A surface built largely from alanine-rich helices and the loops beside them poses an awkward chemical problem. Small side chains offer little to grip, and any charges or backbone groups that a binder covers must give up their water. The target here is an ArsR family transcriptional regulator from Hyphomicrobiales, and the binder is a 115-residue nanobody. Nothing below rests on measurement; all structures and outcomes are predicted.

Target sequence: MIYPASDTALARVLKALGHPARLAIVRALLEQEGCCCGDIVRRLPLAQSTVSEHLRVLKEAGLVIGNIEGPRACYAIDRAAYATAISALSGLMPPAGAAGACQERTLLAAEDGQ

Starting nanobody: QVQLQESGGGLVQAGGSLRLSCAVSGITVSTANTYWYRQAPGKQRELVAIIIIAGLPLYADSAKGRFTISRDNTKNTVYLQMDNLKPEDTAVYYCNARRDMDEYWGQGTQVTVSS

Predicted complex (target, then binder):
Amino acid sequence: MIYPASDTALARVLKALGHPARLAIVRALLEQEGCCCGDIVRRLPLAQSTVSEHLRVLKEAGLVIGNIEGPRACYAIDRAAYATAISALSGLMPPAGAAGACQERTLLAAEDGQ
Amino acid sequence: QVQLQESGGGLVQAGGSLRLSCAVSGITVSTANTYWYRQAPGKQRELVAIIIIAGLPLYADSAKGRFTISRDNTKNTVYLQMDNLKPEDTAVYYCNARRDMDEYWGQGTQVTVSS
């Protein structure tokens, strides 16, 4: 089955966000200003080795920019990239009244044997 | 060496369409977030659209419903389809890519929309 490109892209981002540690990282990065947020590891209750892997997952989706490895690590959340995820997820919800609510079938329709 | 080259600009009547191309060399376009910015004379450069590594787009309010960003990984190129163009869309359009600590810019392509 071939999925629409937009669903595949959204699924990649949602998968990247689908871990409590990665949500904690995202929350911490969104609270910071500027780049070079290398102290993120010290503020999270996570082992150093797992933070690096979580950052790689976020970077491979495009949510984190910068260098995530080594003594010169300098990274931050791409706020515009994060906004793409918010927009895409919100776009799954149709406007009020645009799609019908789930309705009980009428007795007449059921009796027609369709 | 990383290079971004915009093309597809020009003069068009209001209501018309243009497709901008950003040809990328030196990096794989699917490994970077790519942005379209524009700058009108006397104004600050503003974000028009982004497509992130995962493939999700976002548009500025002025572009929503009229512009579409897309990426062709086989041609290593990002596009901006601009429909229903308005005189206020007149600007130099710039392609920008970000990967790691590096930020890359094209030289820009002029879009002029006459009324």

Numbering is sequential along each chain and follows no antibody scheme. At the start, the binder's Asn33 and Tyr35 in CDR1 hydrogen-bond to target Asp78, CDR2 lies against the helices, and Asp100 in CDR3 forms a salt bridge with target Lys59. Each variant is made from the incumbent, the best design so far.

## Variant 1: Ile53Thr

Given Ile53Thr, the model expects diminished binding. In CDR2, Ile53 rests against target Ala61 and Gly62, and its backbone hydrogen-bonds to target Arg12. Threonine only grazes target Glu60 through Gly62, and both it and the neighbouring Ala54 lose Arg12. A smaller, more polar side chain seems to cover this patch poorly.

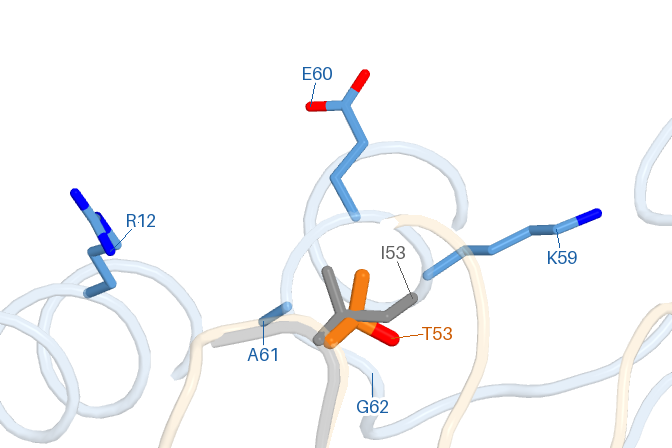
Ile53Thr, with the old side chain gray, the new one orange, and target residues including Arg12, Ala61 and Gly62 blue. Throughout, dashed lines are the polar contacts of just the one model drawn; a bond that most other predictions lack is treated as absent in the text.

## Variant 2: Met101Ala

Met101Ala is predicted to leave the nanobody binding more tightly. This CDR3 position trades methionine's contact with target Cys74 for alanine's with target Gly66. The short side chain may let the loop settle closer to the target backbone. The swap is kept.

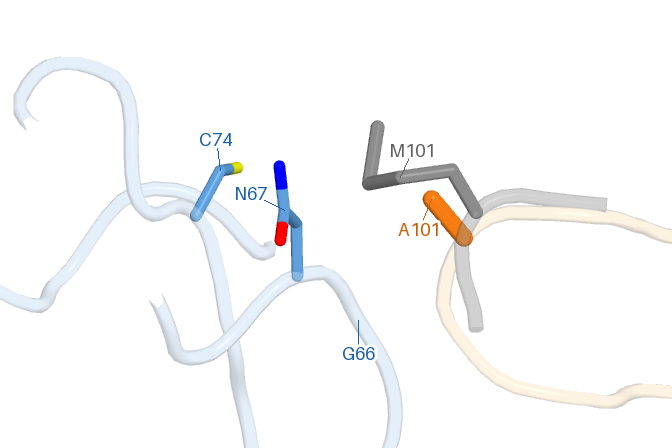
Met101Ala beside target Gly66, Asn67 and Cys74.

## Variant 3: Pro57Thr

Set against the incumbent, Pro57Thr is computed to bind better. Both residues only brush target Thr84, so contacts do not explain the gain. Replacing proline restores a backbone NH and frees the chain, which may help CDR2 take a suitable shape. Thr57 joins Ala101 in the incumbent.

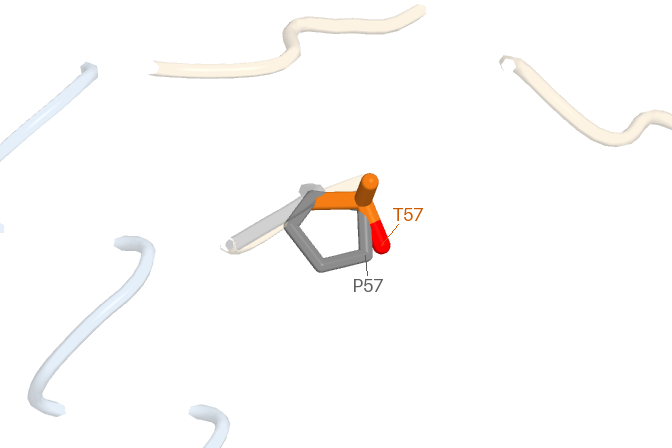
Pro57Thr, with no target residue near enough to be drawn.

## Variant 4: Ala101Phe

With Ala101Phe, the expectation is greatly diminished binding. The ring keeps alanine's contact with target Gly66 and adds Cys35, Ile65, Cys74, Tyr75 and Ala76. However, binder Asp100 loses the backbone hydrogen bond it makes with Gly66 in the incumbent. The bulk probably pries the two backbones apart, a cost the extra packing does not repay.

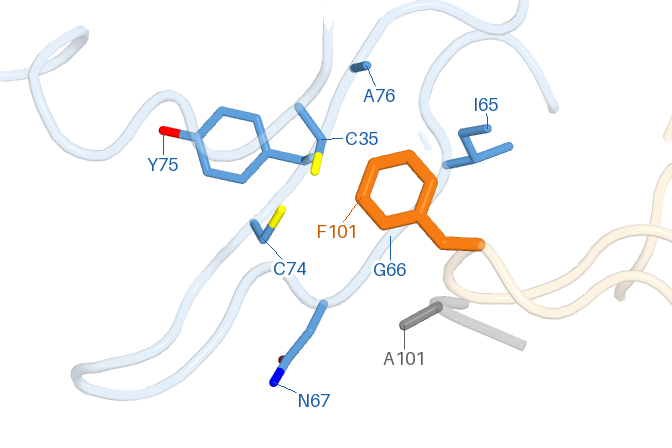
Ala101Phe among target Cys35, Ile65, Gly66, Cys74, Tyr75 and Ala76.

## Variant 5: Thr57Asn

Thr57Asn likely loosens binding, according to the model. Asparagine skims target Thr84 much as threonine does, but the adjacent binder Leu56 loses its packing there. Threonine favors an extended backbone, so its role may be to position that neighbour.

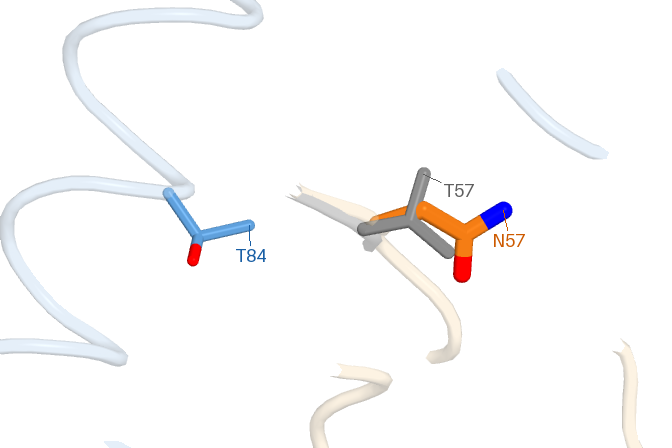
Thr57Asn near target Thr84.

## Variant 6: Asn33Ser/Thr57Asp

Compared with the incumbent, Asn33Ser/Thr57Asp is predicted to bind far worse. Asn33 normally hydrogen-bonds to both the target's Gly62 backbone and Asp78, while Thr57 hardly meets the target. The variant cannot be placed reliably, so its contacts are unknown. Serine may be too short to bridge the two partners, but the aspartate could share the blame.

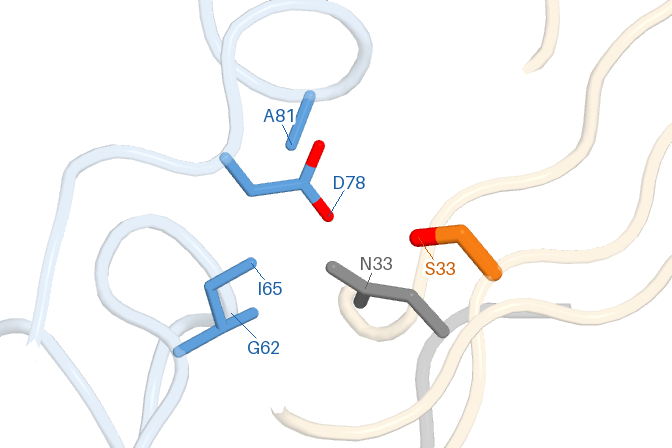
Asn33Ser with target Gly62, Ile65, Asp78 and Ala81.

## Variant 7: Ile52Val/Ile53Leu

Given Ile52Val/Ile53Leu, the model expects much weaker binding. Val52 keeps target Ala81 and adds Thr84, and Leu53 still lies against target Ala61 and Gly62. The loss appears next door, where binder Ala54 gives up its packing and backbone hydrogen bond with Ala61. One or both of these conservative swaps apparently shift the CDR2 backbone.

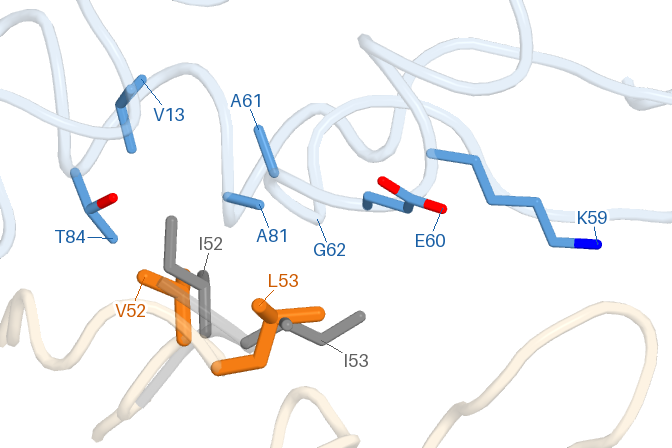
Ile52Val/Ile53Leu with target residues including Ala61, Gly62, Ala81 and Thr84.

## Variant 8: Ile52Ala/Ala101Phe

Ile52Ala/Ala101Phe is expected to leave the nanobody binding less tightly. Position 52 moves from target Ala81 to Thr84, and Phe101 reaches the patch around target Cys74 while leaving Gly66. Binder Asn33 loses its hydrogen bond to Gly62, and Tyr35 its bond to Asp78. Binder Ile50 slides from Ala80 to Thr84, while Asn33 and Leu58 pick up target Ala80 and Ser87, respectively. The whole nanobody seems to shift, trading hydrogen bonds for packing.

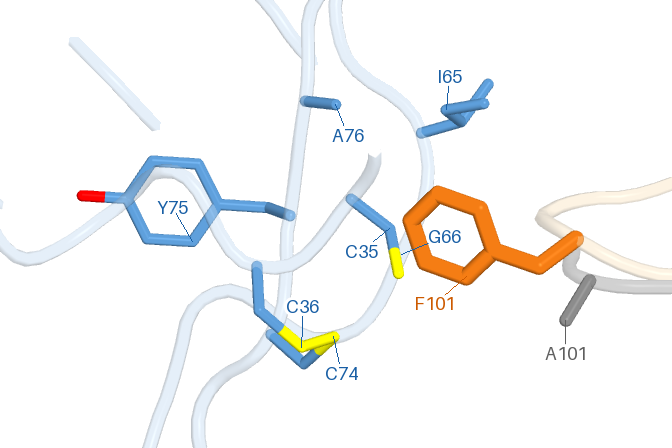
Ala101Phe, with the old binder laid onto the new pose, near target Cys35, Ile65, Cys74 and Tyr75.

## Variant 9: Asn33His/Asp100Asn

The Asn33His/Asp100Asn variant is computed to bind far worse than the incumbent, and no trustworthy complex emerges. Histidine puts a ring where Asn33 links target Gly62 and Asp78, and Asn100 lacks the charge for the salt bridge with target Lys59. Either change could be responsible.

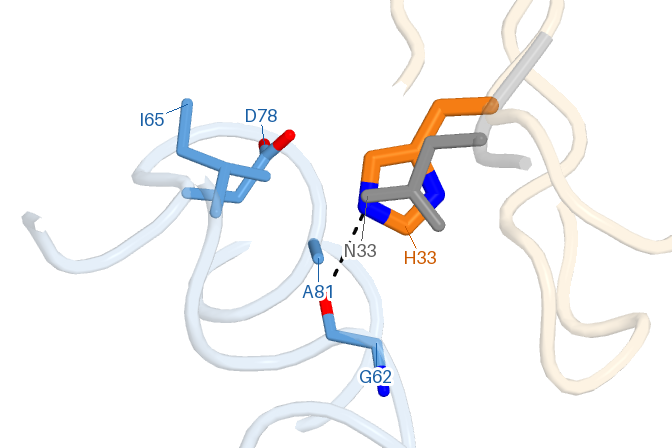
Asn33His beside target Gly62, Ile65, Asp78 and Ala81.

## Variant 10: Asn33Lys/Arg98Val

For Asn33Lys/Arg98Val, the model expects sharply diminished binding and finds no dependable arrangement. Arg98 in CDR3 only grazes target Ile65 in the incumbent, so suspicion falls on position 33, though the swaps are not separated. Lysine could in principle pair with target Asp78, but it is probably too long for the space that asparagine fills.

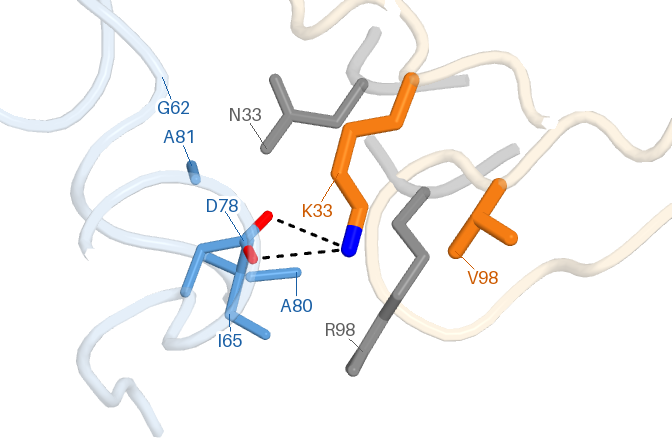
Asn33Lys/Arg98Val with target Gly62, Ile65, Asp78, Ala80 and Ala81.

## Variant 11: Tyr35Asn/Ile50Val

Tyr35Asn/Ile50Val is predicted to loosen the nanobody's hold. Tyr35 hydrogen-bonds to target Asp78, whereas Asn35 finds no lasting partner. Ile50 sits against target Ala80 and Ala81, whereas Val50 merely skims Ala80 and Thr84. Both replacements appear to lack reach, and their separate costs are unknown.

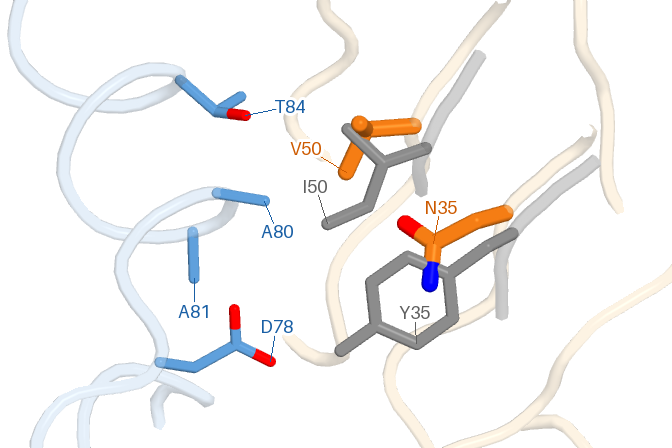
Tyr35Asn/Ile50Val facing target Asp78, Ala80, Ala81 and Thr84.

## Variant 12: Leu56Ala

Against the incumbent, Leu56Ala comes out worse in predicted binding. Leu56 in CDR2 nestles between two target helices, touching Ala9, Leu10 and Val13 on one and Thr84, Ala85 and Ala88 on the other. Alanine scarcely reaches them, presumably leaving this nonpolar hollow underfilled. New contacts from binder Ile52 to Thr84 and Ile53 to Glu60 do not compensate.

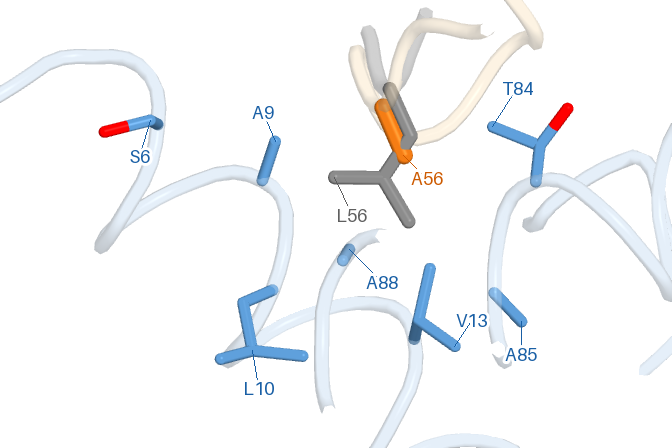
Leu56Ala amid target Ala9, Leu10, Val13, Thr84, Ala85 and Ala88.

## Variant 13: Asn33Leu

Given Asn33Leu, the model expects greatly reduced binding and cannot settle on a placement. Leucine resembles asparagine in shape, but its side chain cannot hydrogen-bond to target Gly62 or Asp78. This single swap isolates position 33 and suggests that covering those polar groups without a partner is costly.

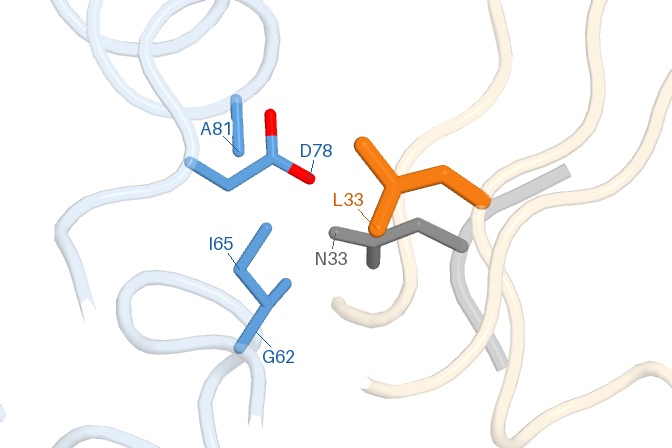
Asn33Leu near target Gly62, Ile65, Asp78 and Ala81.

## Variant 14: Ile53Val

Ile53Val probably leaves the nanobody less tightly bound, by the model's estimate. Valine, one carbon smaller, keeps target Gly62 but loses Ala61. Together with the threonine variant, this suggests that the position needs isoleucine's reach and that branching alone is insufficient.

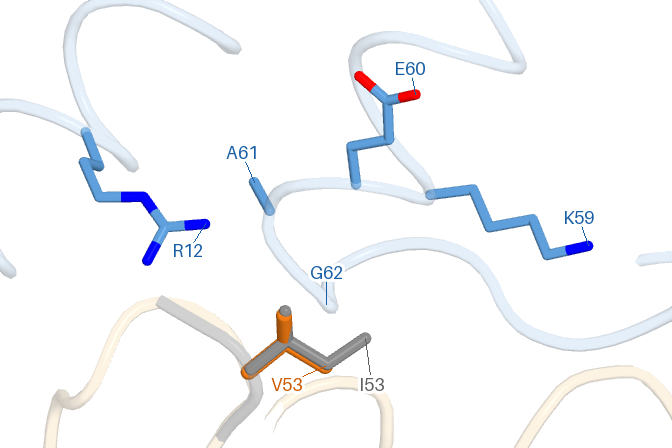
Ile53Val beside target Arg12, Glu60, Ala61 and Gly62.

## Variant 15: Asn33Tyr/Ala54Val

Weighed against the incumbent, Asn33Tyr/Ala54Val has far worse predicted binding, with no credible bound structure. Tyrosine is much larger than the amide that joins target Gly62 and Asp78. Valine adds bulk where Ala54 touches target Arg12 and pairs backbones with Ala61. Crowding at either place is plausible.

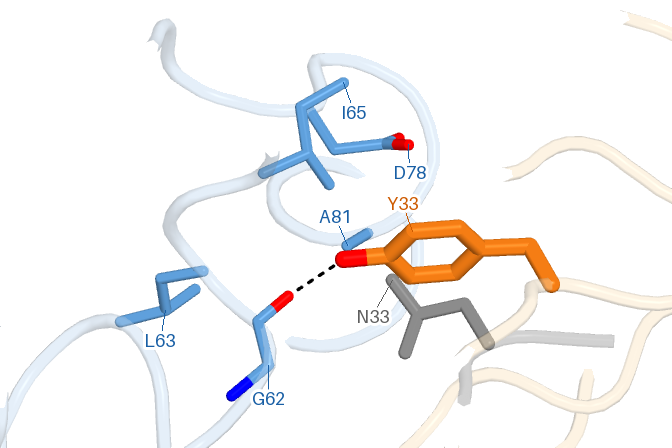
Asn33Tyr with target Gly62, Leu63, Ile65, Asp78 and Ala81.

## Variant 16: Leu58Gly/Arg99His

With Leu58Gly/Arg99His, the model expects improved binding. Leu58 in CDR2 lies against target Ala83 and Thr84, while glycine only brushes Thr84, and binder Ile50 now packs against that threonine. Position 99 in CDR3 has no persistent target contact before or after. Removing the leucine may let the helix draw closer, but neither swap can be credited alone. Both are carried forward.

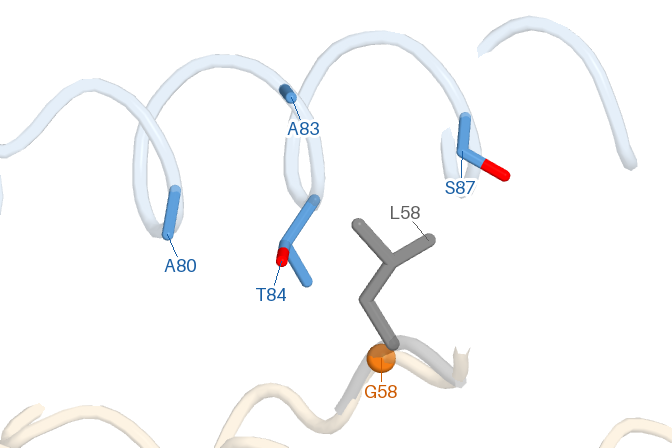
Leu58Gly opposite target Ala80, Ala83, Thr84 and Ser87.

## Variant 17: Gly58Thr

Gly58Thr is predicted to leave binding much looser. Threonine packs against target Thr84 and adds a hydrogen bond to Ser87, so the contacts do not account for the loss. Glycine may allow a backbone shape or a close approach that threonine hinders.

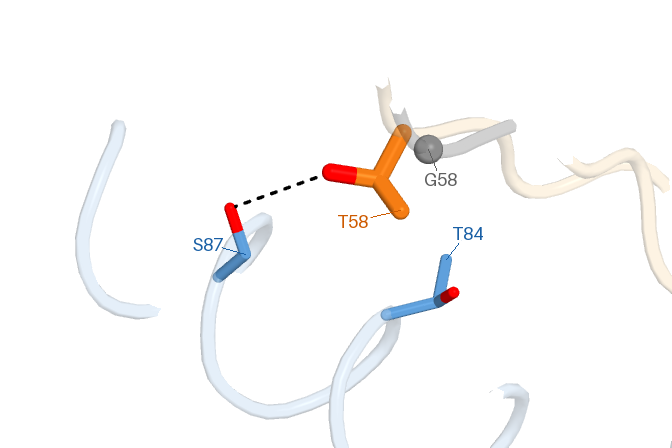
Gly58Thr next to target Thr84 and Ser87.

## Variant 18: Asn33Met/Gly58Asn

Beside the incumbent, Asn33Met/Gly58Asn is computed to bind far worse. Met33 still touches target Gly62 but makes neither of asparagine's hydrogen bonds. Asn58 settles against target Thr84, while binder Ile50 and Leu56 lose that residue and Ile50 also loses Ala81. A new salt bridge from binder Arg98 to target Asp78 does not rescue the variant. Both swaps may contribute.

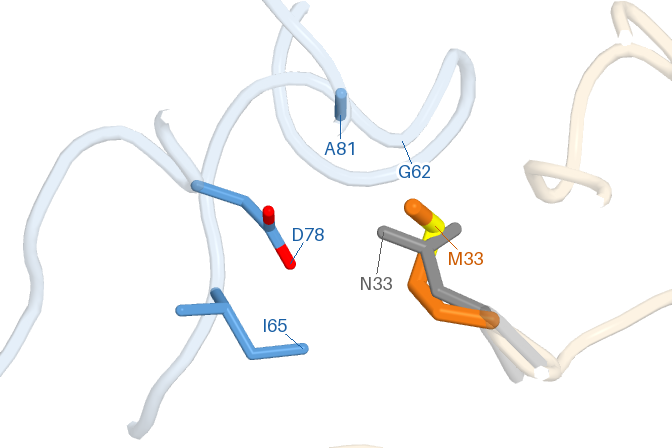
Asn33Met among target Gly62, Ile65, Asp78 and Ala81.

## The final design and what the predictions favor

The best design is variant 16, which carries Pro57Thr/Leu58Gly/Arg99His/Met101Ala. It is predicted to bind far better than the start, and its interface is modelled with confidence.

Final sequence: QVQLQESGGGLVQAGGSLRLSCAVSGITVSTANTYWYRQAPGKQRELVAIIIIAGLTGYADSAKGRFTISRDNTKNTVYLQMDNLKPEDTAVYYCNARHDADEYWGQGTQVTVSS

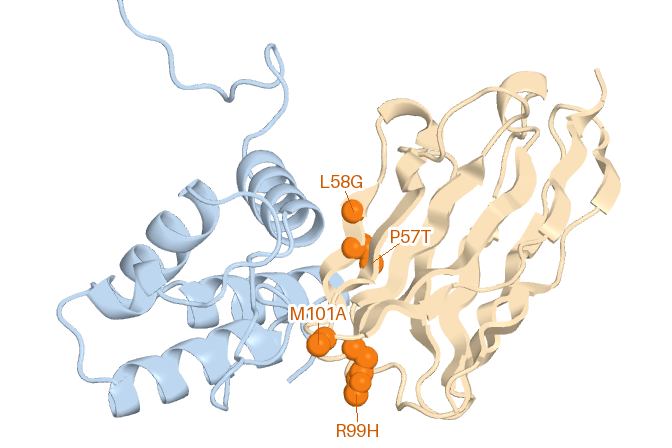
The whole final complex, with the target pale blue, the binder pale orange, and side chains that differ from the start as orange spheres.

The predictions favor a polar anchor in CDR1, with a compact amide at binder position 33 bridging target Gly62 and Asp78, and Tyr35 reaching the same aspartate. Every variant that replaces Asn33 fares far worse, although only leucine is tested alone.

In CDR2 they favor closely fitted nonpolar side chains: Ile50 and Ile52 on the target helix around Ala81, Ile53 by target Gly62, and Leu56 between the helices. Binder Ala54 pairs backbones with target Ala61. In CDR3, Asp100 does the same with target Gly66 while holding Lys59, and Arg98 rests on target Ile65.

Around this core, the favored binder residues are threonine at 57, glycine at 58 and alanine at 101. The changes to avoid are shortening the nonpolar core, removing the anchor's hydrogen bonds, and adding bulk at 58 or 101, where extra contacts come with weaker predicted binding.